Researcher: The target is a CENP-V/GFA domain-containing protein from Sordariomycetes: MASTSGSCVCKKVTYTYTGEPTTTAICHCRECQKLTGSAFTYNFFVPRENFEWTSGSPKSNSFIQESGMKVDYRFCPDCGTVLVKEGEADMLKPFYLVQVGTIDGNNIKKKPDTELWTSRKLEWIEPIEGVEQMVQFK

The starting nanobody, numbered sequentially along its chain, is: QLQLVESGGGLVQAGGSMRLSCAASGSLINYYMGWHRQAPGKQRELVAAILNDFPLYDDSVKGRFTISRDNTKNTVYLQMNSLKVEDTAVYYCARLSRGSDEPDYWGQGTQVTVSS

Computed backbone of the complex, before any changes:
């Protein structure tokens, strides 16, 4: 199985995962915008059994997404980079939602399978052609 | 509008096997598809779900039931082995909302009856 590595900005916290993500999504929700200070998150749904922390010790915190779902996230305590999110819904619990920007290298060519929370997408961002559009996650 | 149609139910002896099918009118890729069941006098409950190639099972069916899908036919399957009388129920195919355990589309259901 192919192996993928990722790291925070300061490179103190690192991880690897094997195989392909089960699915991929961009999320435009307000909490994702605030968490990143940007327009959206890009998430690879990676089964927890395929994922390992390889260096450093991330810290955890949480927020309540506007749907009411608790979302935990793990971040580097030194530089603040958010590396993964975790949803508490039974259908999300098996996955780490790997933050694609933390994957090492700059050759991520995989287009997202889905755009989520398009009701919160910034007006100037066009829908990605050929990608399933979801007004809300729920 | 997505439509889901179940088939394959019927009467089977305890210890036997049965395969349910759920044909969808649209693509199932990147959605959790689930099989739920409702026994008489009970609430409808999730039995198994699949997201692309990642299956989940309720503890009561692990090792006996297998959920799978065929993307070319937009069809989800539930292979049920070692059937027990307590598996008797109406089985419903459903598409689950992302990020939650709640379905947003349901089939009409197919009856499975397991006799002793």
């Amino acid at each position: 199985m192919a192996s993928t590595s990722g790291s925070c900005v300061c490179k103190k916290v690192t991880y690897t995962y094997t195989g392909e993500p089960t699915t991929t999504a961009i999320c435009h929700c307000r909490e994702c915008q605030k968490l990143t200070g940007s327009a959206f998150t890009y998430n690879f749904f990676v089964p927890r059994e395929n994922f390992e922390w390889t260096s450093g010790s991330p810290k955890s915190n949480s927020f309540i997404q506007e749907s009411g779902m608790k979302v935990d996230y793990r971040f580097c305590p030194d530089c603040g980079t958010v590396l993964v999110k975790e949803g508490e819904a039974d259908m999300l619990k098996p996955f780490y939602l790997v933050q694609v920007g933390t994957i090492d290298g700059n050759n991520i060519k995989k287009k997202p399978d889905t755009e989520l929370w398009t009701s919160r997408k910034l007006e100037w961002i066009e829908p990605i052609e050929g990608v399933e559009q979801m007004v809300q996650f729920k | 509008q997505l439509q889901l149609v179940e088939s394959g139910g019927g009467l089977v002896q305890a210890g036997g096997s049965m395969r349910l099918s759920c044909a969808a009118s649209g693509s199932l890729i990147n959605y959790y598809m689930g099989w739920h069941r409702q026994a008489p006098g009970k609430q409808r409950e999730l039995v198994a779900a699949i997201l692309n190639d990642f299956p989940l099972y309720d503890d009561s069916v692990k090792g006996r039931f297998t959920i799978s899908r065929d993307n070319t036919k937009n069809t989800v399957y539930l292979q049920m082995n070692s059937l027990k009388v307590e598996d008797t129920a109406v089985y419903y195919c459903a598409r689950l909302s992302r990020g939650s355990d709640e379905p947003d589309y349901w089939g009409q259901g197919t009856q499975v009856t397991v006799s002793s």

Modeller: All the structures and effects here are computed predictions, untested by experiment.

Researcher: If the binder carries D101G/E102L in CDR3, does its binding get stronger?

Modeller: No, predicted binding stays about the same, so the baseline stands. Asp101 hydrogen-bonds to the backbone of target Asp90 and Met91, but sits near Asp90's negative charge. Glycine gives up both the bonds and the repulsion, which may cancel out. Neither residue at 102 makes lasting contact.

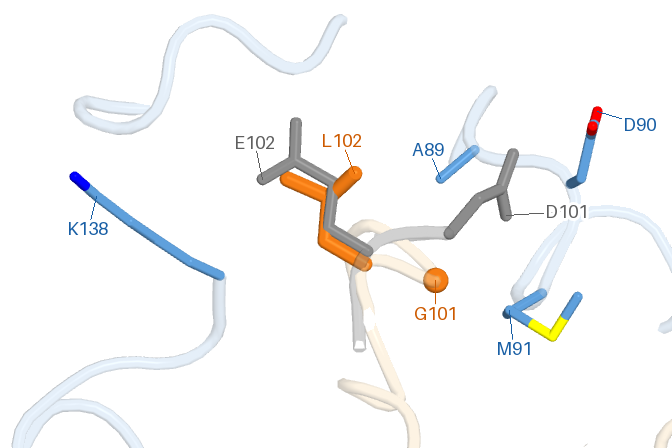
D101G/E102L near target Ala89, Asp90, Met91 and Lys138, with old side chains gray, new ones orange and target residues blue. In every panel, a dashed line is a polar contact in that particular model; the text follows the consensus of the predictions, so the two can differ.

Researcher: With N30G/F54N, is binding tightened or loosened?

Modeller: Greatly loosened, by the look of the prediction. In CDR1, Asn30 hydrogen-bonds to target Thr23, while CDR2's Phe54 lies against target Thr22, Pro47, Pro94 and Phe95. The mutant cannot be placed reliably. Losing the ring from that largely nonpolar patch could be costly, but either substitution may be responsible.

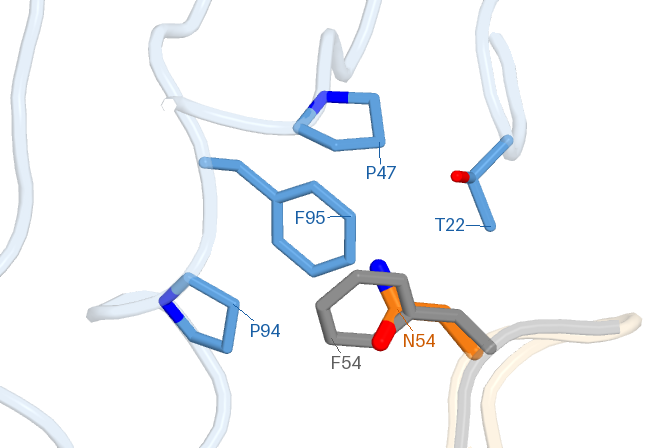
F54N with target Thr22, Pro47, Pro94 and Phe95.

Researcher: Does S97K, in CDR3, make this a weaker binder?

Modeller: Not weaker, just equivalent in the model, and it isn't kept. Ser97 only grazes target Phe137, and lysine finds no steady partner, so little changes at the interface.

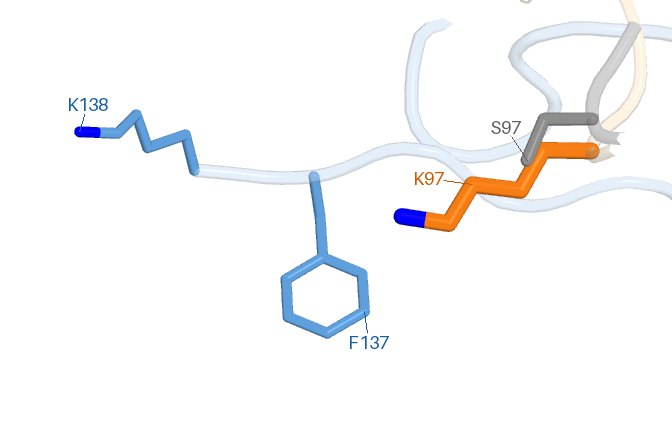
S97K beside target Phe137 and Lys138.

Researcher: Would L51T, in CDR2, strengthen binding?

Modeller: No, it is predicted to weaken sharply instead. Leu51 rests against target Thr22 and Phe95, and with threonine no dependable binding arrangement emerges. The shorter, more polar side chain probably cannot fill the same space.

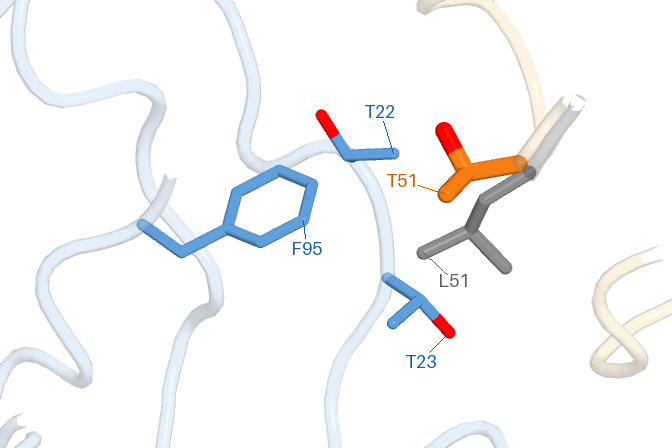
L51T laid onto the baseline's pose, with target Thr22, Thr23 and Phe95.

Researcher: Does S97G/G99Y tighten or loosen binding?

Modeller: It tightens modelled binding, and this mutant becomes the baseline. Gly99 hardly reaches the target, whereas tyrosine extends from CDR3 to target Thr23, Phe45, Leu92, Leu116 and Phe137. Covering that mostly hydrophobic surface plausibly helps. Gly97 makes no stable contact, but it might let the loop adjust, so the credit can't be assigned.

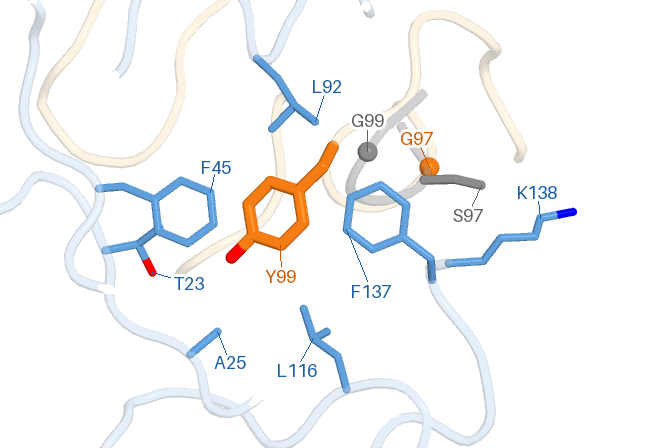
S97G/G99Y with target residues including Thr23, Phe45, Leu92, Leu116 and Phe137.

Researcher: Can you tell me if L56F/D101N makes it a weaker binder?

Modeller: Yes, a far weaker one in the prediction. CDR2's Leu56 fits against target Met91 and Pro94, and binder Asp101 bonds to the nearby backbone. The mutant's placement is uncertain. Phenylalanine may be too bulky there, but its effect isn't separated from the asparagine's.

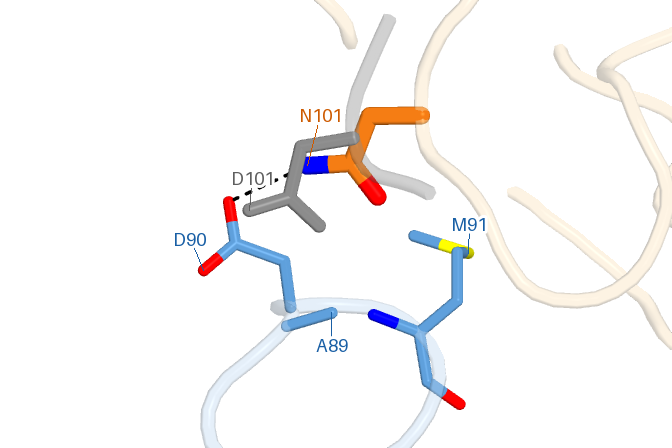
D101N beside target Ala89, Asp90 and Met91.

Researcher: If CDR2 carries D53S, does binding get stronger?

Modeller: No, it is expected to weaken greatly, with no trustworthy bound structure. Binder Asp53 has no consistent contact with the target, so the contacts don't explain this loss. It might support the loop's shape.

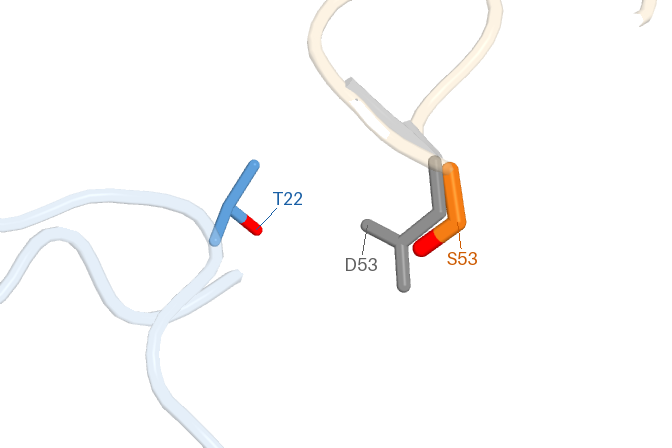
D53S near target Thr22.

Researcher: With N52T next door, is binding tightened or loosened?

Modeller: Much loosened, going by the model. Asn52 hydrogen-bonds to the backbone of target Thr22, and the mutant has no clear docking position. Threonine is also polar, but it is shorter and branched, and may not reproduce the amide's geometry.

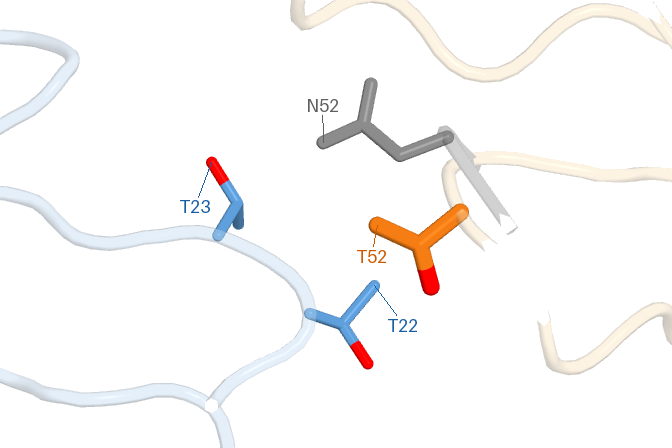
N52T laid onto the baseline's pose, with target Thr22 and Thr23.

Researcher: Is the binder weaker with N52L/Y99F?

Modeller: Yes, predicted to be much weaker, and its position on the target is unresolved. Leucine cannot make a side-chain hydrogen bond to target Thr22, while phenylalanine preserves the ring at binder position 99. That makes N52L the likelier cause, though this pair alone can't establish it.

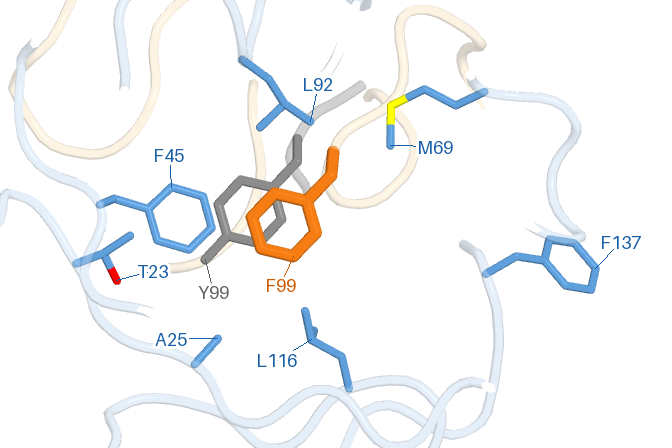
Y99F with target residues including Thr23, Phe45, Leu92, Leu116 and Phe137.

Researcher: Would binding get stronger with N30R?

Modeller: No, computed binding weakens instead. Asn30 touches target Asp113 and hydrogen-bonds to target Thr23. Arginine gains a salt bridge to Asp113 but loses the hydrogen bond. A charge pair on a long, flexible side chain apparently doesn't repay that loss.

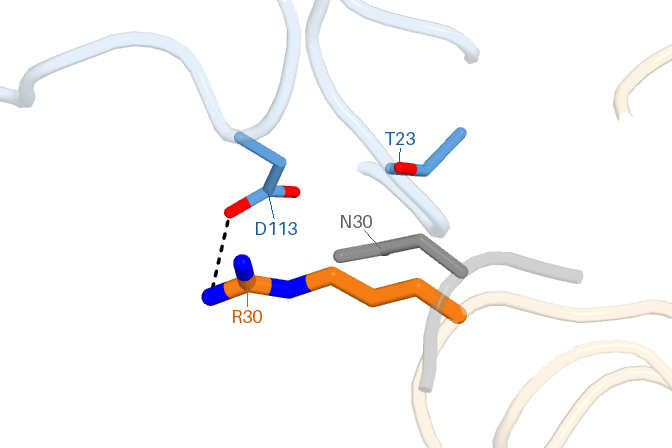
N30R with target Thr23 and Asp113.

Researcher: Does L51Q/D101Y tighten the interaction or loosen it?

Modeller: It loosens it severely in the model, leaving no credible complex. Glutamine puts a polar amide where Leu51 meets target Thr22 and Phe95, and tyrosine replaces the aspartate that bonds to the target's backbone. Either could hurt, although the first echoes L51T.

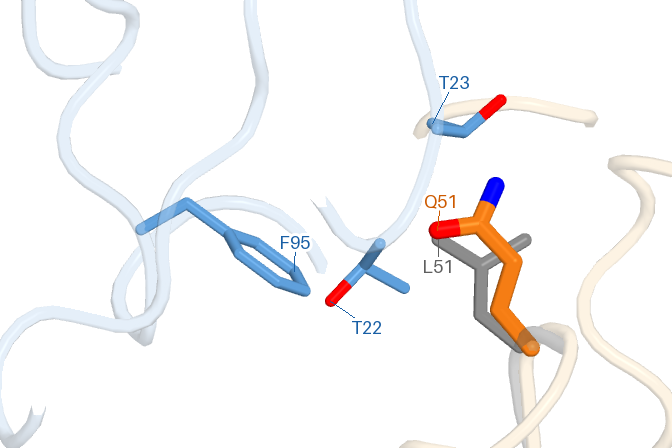
L51Q laid onto the baseline's pose, with target Thr22, Thr23 and Phe95.

Researcher: I wonder whether Y32L/L51M makes this a weaker binder.

Modeller: Yes, far weaker by prediction, with no settled orientation. CDR1's Tyr32 leans on target Met91 and hydrogen-bonds to its backbone, a bond leucine's side chain cannot make. Methionine keeps binder position 51 hydrophobic but changes its shape. The two effects can't be separated.

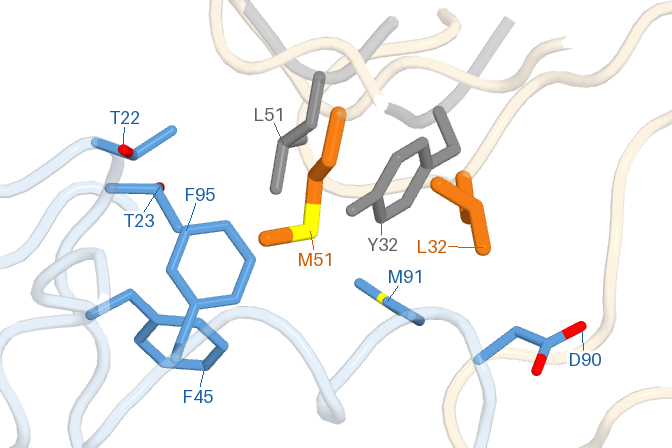
Y32L/L51M with target residues including Thr22, Met91 and Phe95.

Researcher: If CDR3 carries R98L, does binding get stronger?

Modeller: Yes, it is predicted to get stronger, and this becomes the baseline. Arg98 makes a salt bridge to target Glu132 and a hydrogen bond to target Thr114. Leucine trades these for packing against target Phe45, Thr114 and Leu116. Binder Tyr31, Ala49 and Tyr99 also gain contacts with target Met134, Met91 and Met69, respectively. Burying nonpolar surface seems worth more here than the charge pair.

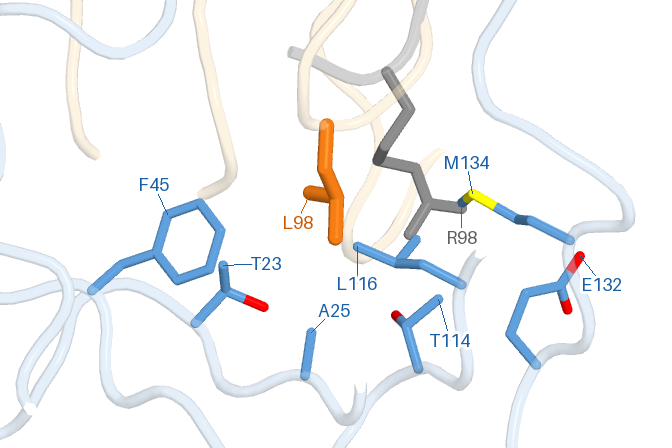
R98L with target residues including Phe45, Thr114, Leu116, Glu132 and Met134.

Researcher: With D101Y alone, is binding tightened or loosened?

Modeller: Loosened, according to the prediction. Tyrosine still touches target Ala89 and removes the like charge near target Asp90. Meanwhile, binder Leu98 gains target Phe137, but binder Tyr99 loses target Leu116. The bulky ring may be shifting the loop's hydrophobic contacts.

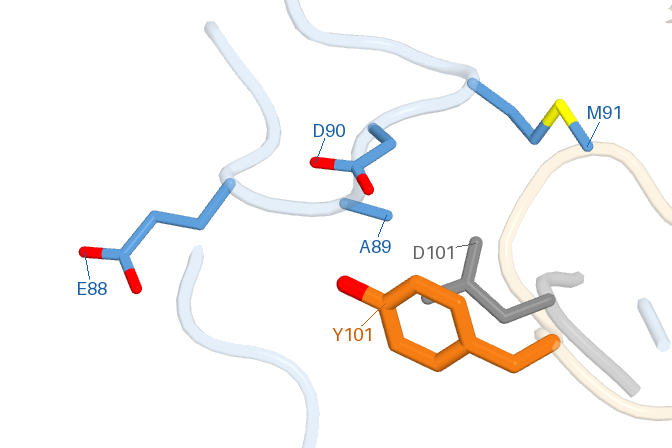
D101Y beside target Glu88, Ala89, Asp90 and Met91.

Researcher: Does Y31Q, in CDR1, make the binder weaker?

Modeller: Not weaker, just comparable in computed binding, so the baseline keeps Tyr31. That tyrosine hydrogen-bonds to target Glu132 and lies against both it and Met134, while glutamine only brushes Glu132. Those contacts appear to contribute little overall.

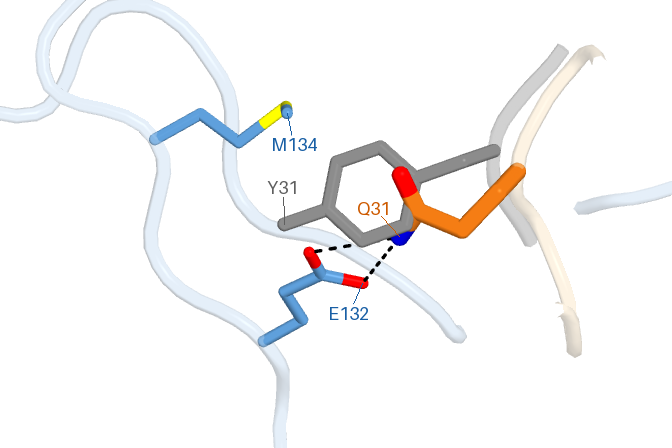
Y31Q with target Glu132 and Met134.

Researcher: Would F54I make binding stronger?

Modeller: No, modelled binding weakens a great deal instead. Phe54 contacts target Pro47, Pro94 and Phe95. Isoleucine keeps Pro47 and Phe95 and picks up target Thr22, but loses Pro94. Prolines often stack well against aromatic rings, so this patch probably needs a broad, flat face as well as hydrophobicity.

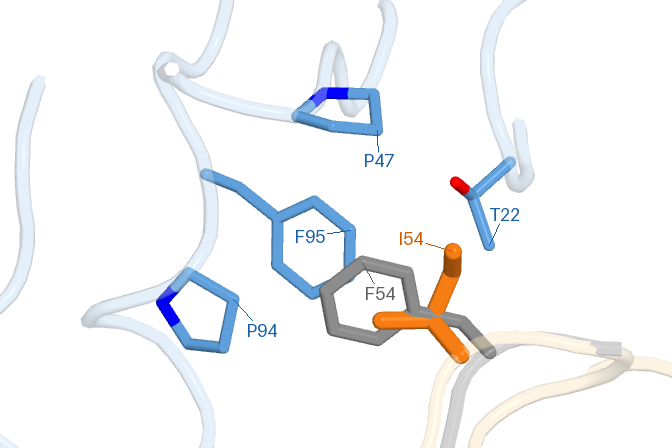
F54I with target Thr22, Pro47, Pro94 and Phe95.

Researcher: With Y99F by itself, is binding tightened or loosened?

Modeller: Tightened, by the look of the model, and it is kept. The ring still meets target Leu92, Leu116 and Phe137, but exchanges target Cys27, Met69 and Leu97 for Phe45. Its backbone also hydrogen-bonds to that of target Lys138. Shedding the hydroxyl may let it settle better, despite binder Arg95 nearing Lys138's like charge and binder Tyr31 and Ala49 losing their methionine contacts. This further implicates N52L in the earlier pair, although the baseline differs.

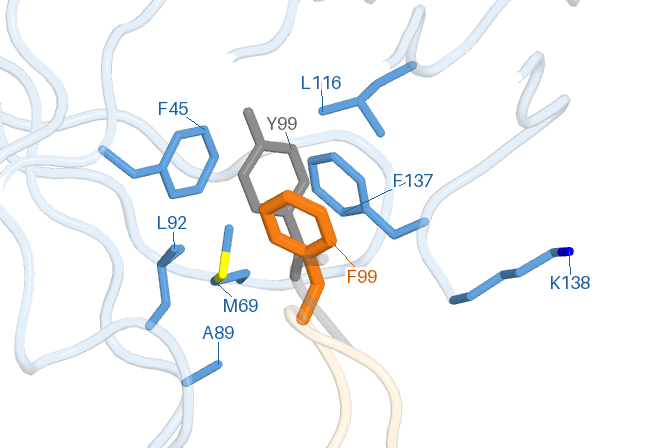
Y99F with target residues including Phe45, Leu92, Leu116, Phe137 and Lys138.

Researcher: Which design is best overall?

Modeller: The one carrying S97G/R98L/G99F relative to the start. It is predicted to bind far better than the starting nanobody, with moderate confidence in the interface. Its sequence is: QLQLVESGGGLVQAGGSMRLSCAASGSLINYYMGWHRQAPGKQRELVAAILNDFPLYDDSVKGRFTISRDNTKNTVYLQMNSLKVEDTAVYYCARLGLFSDEPDYWGQGTQVTVSS

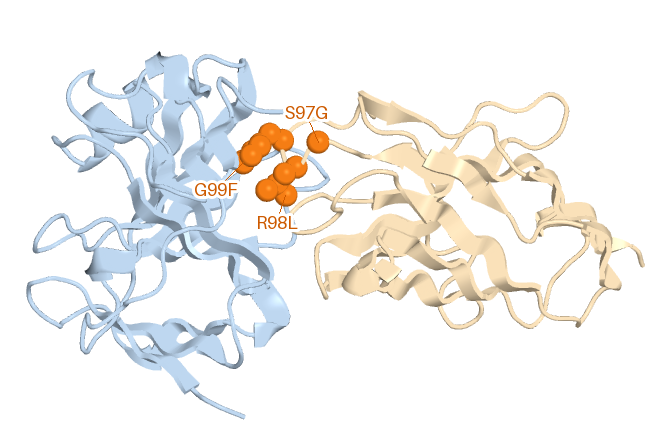
The whole final complex, with the target pale blue, the binder pale orange and side chains that differ from the start as orange spheres.

Researcher: What does this target want from a binder?

Modeller: The predictions favor hydrophobic CDR3 side chains against target Phe45, Leu92, Leu116 and Phe137: leucine at 98 and an aromatic ring at 99, preferably phenylalanine. In CDR2, they favor Leu51 against target Thr22 and Phe95, Asn52's amide for the Thr22 backbone, and Phe54's ring against the target's prolines. Binder Asn30 is worth keeping, as is Asp53 despite its lack of steady contact. Binder Tyr32 and Leu56 cover target Met91, though the evidence for keeping them comes only from paired substitutions.

Binder positions 31 and 97 look more tolerant. The predictions argue against arginine at 30, tyrosine at 101, polar residues at 51, and even seemingly conservative CDR2 substitutions that remove the amide at 52 or the ring at 54.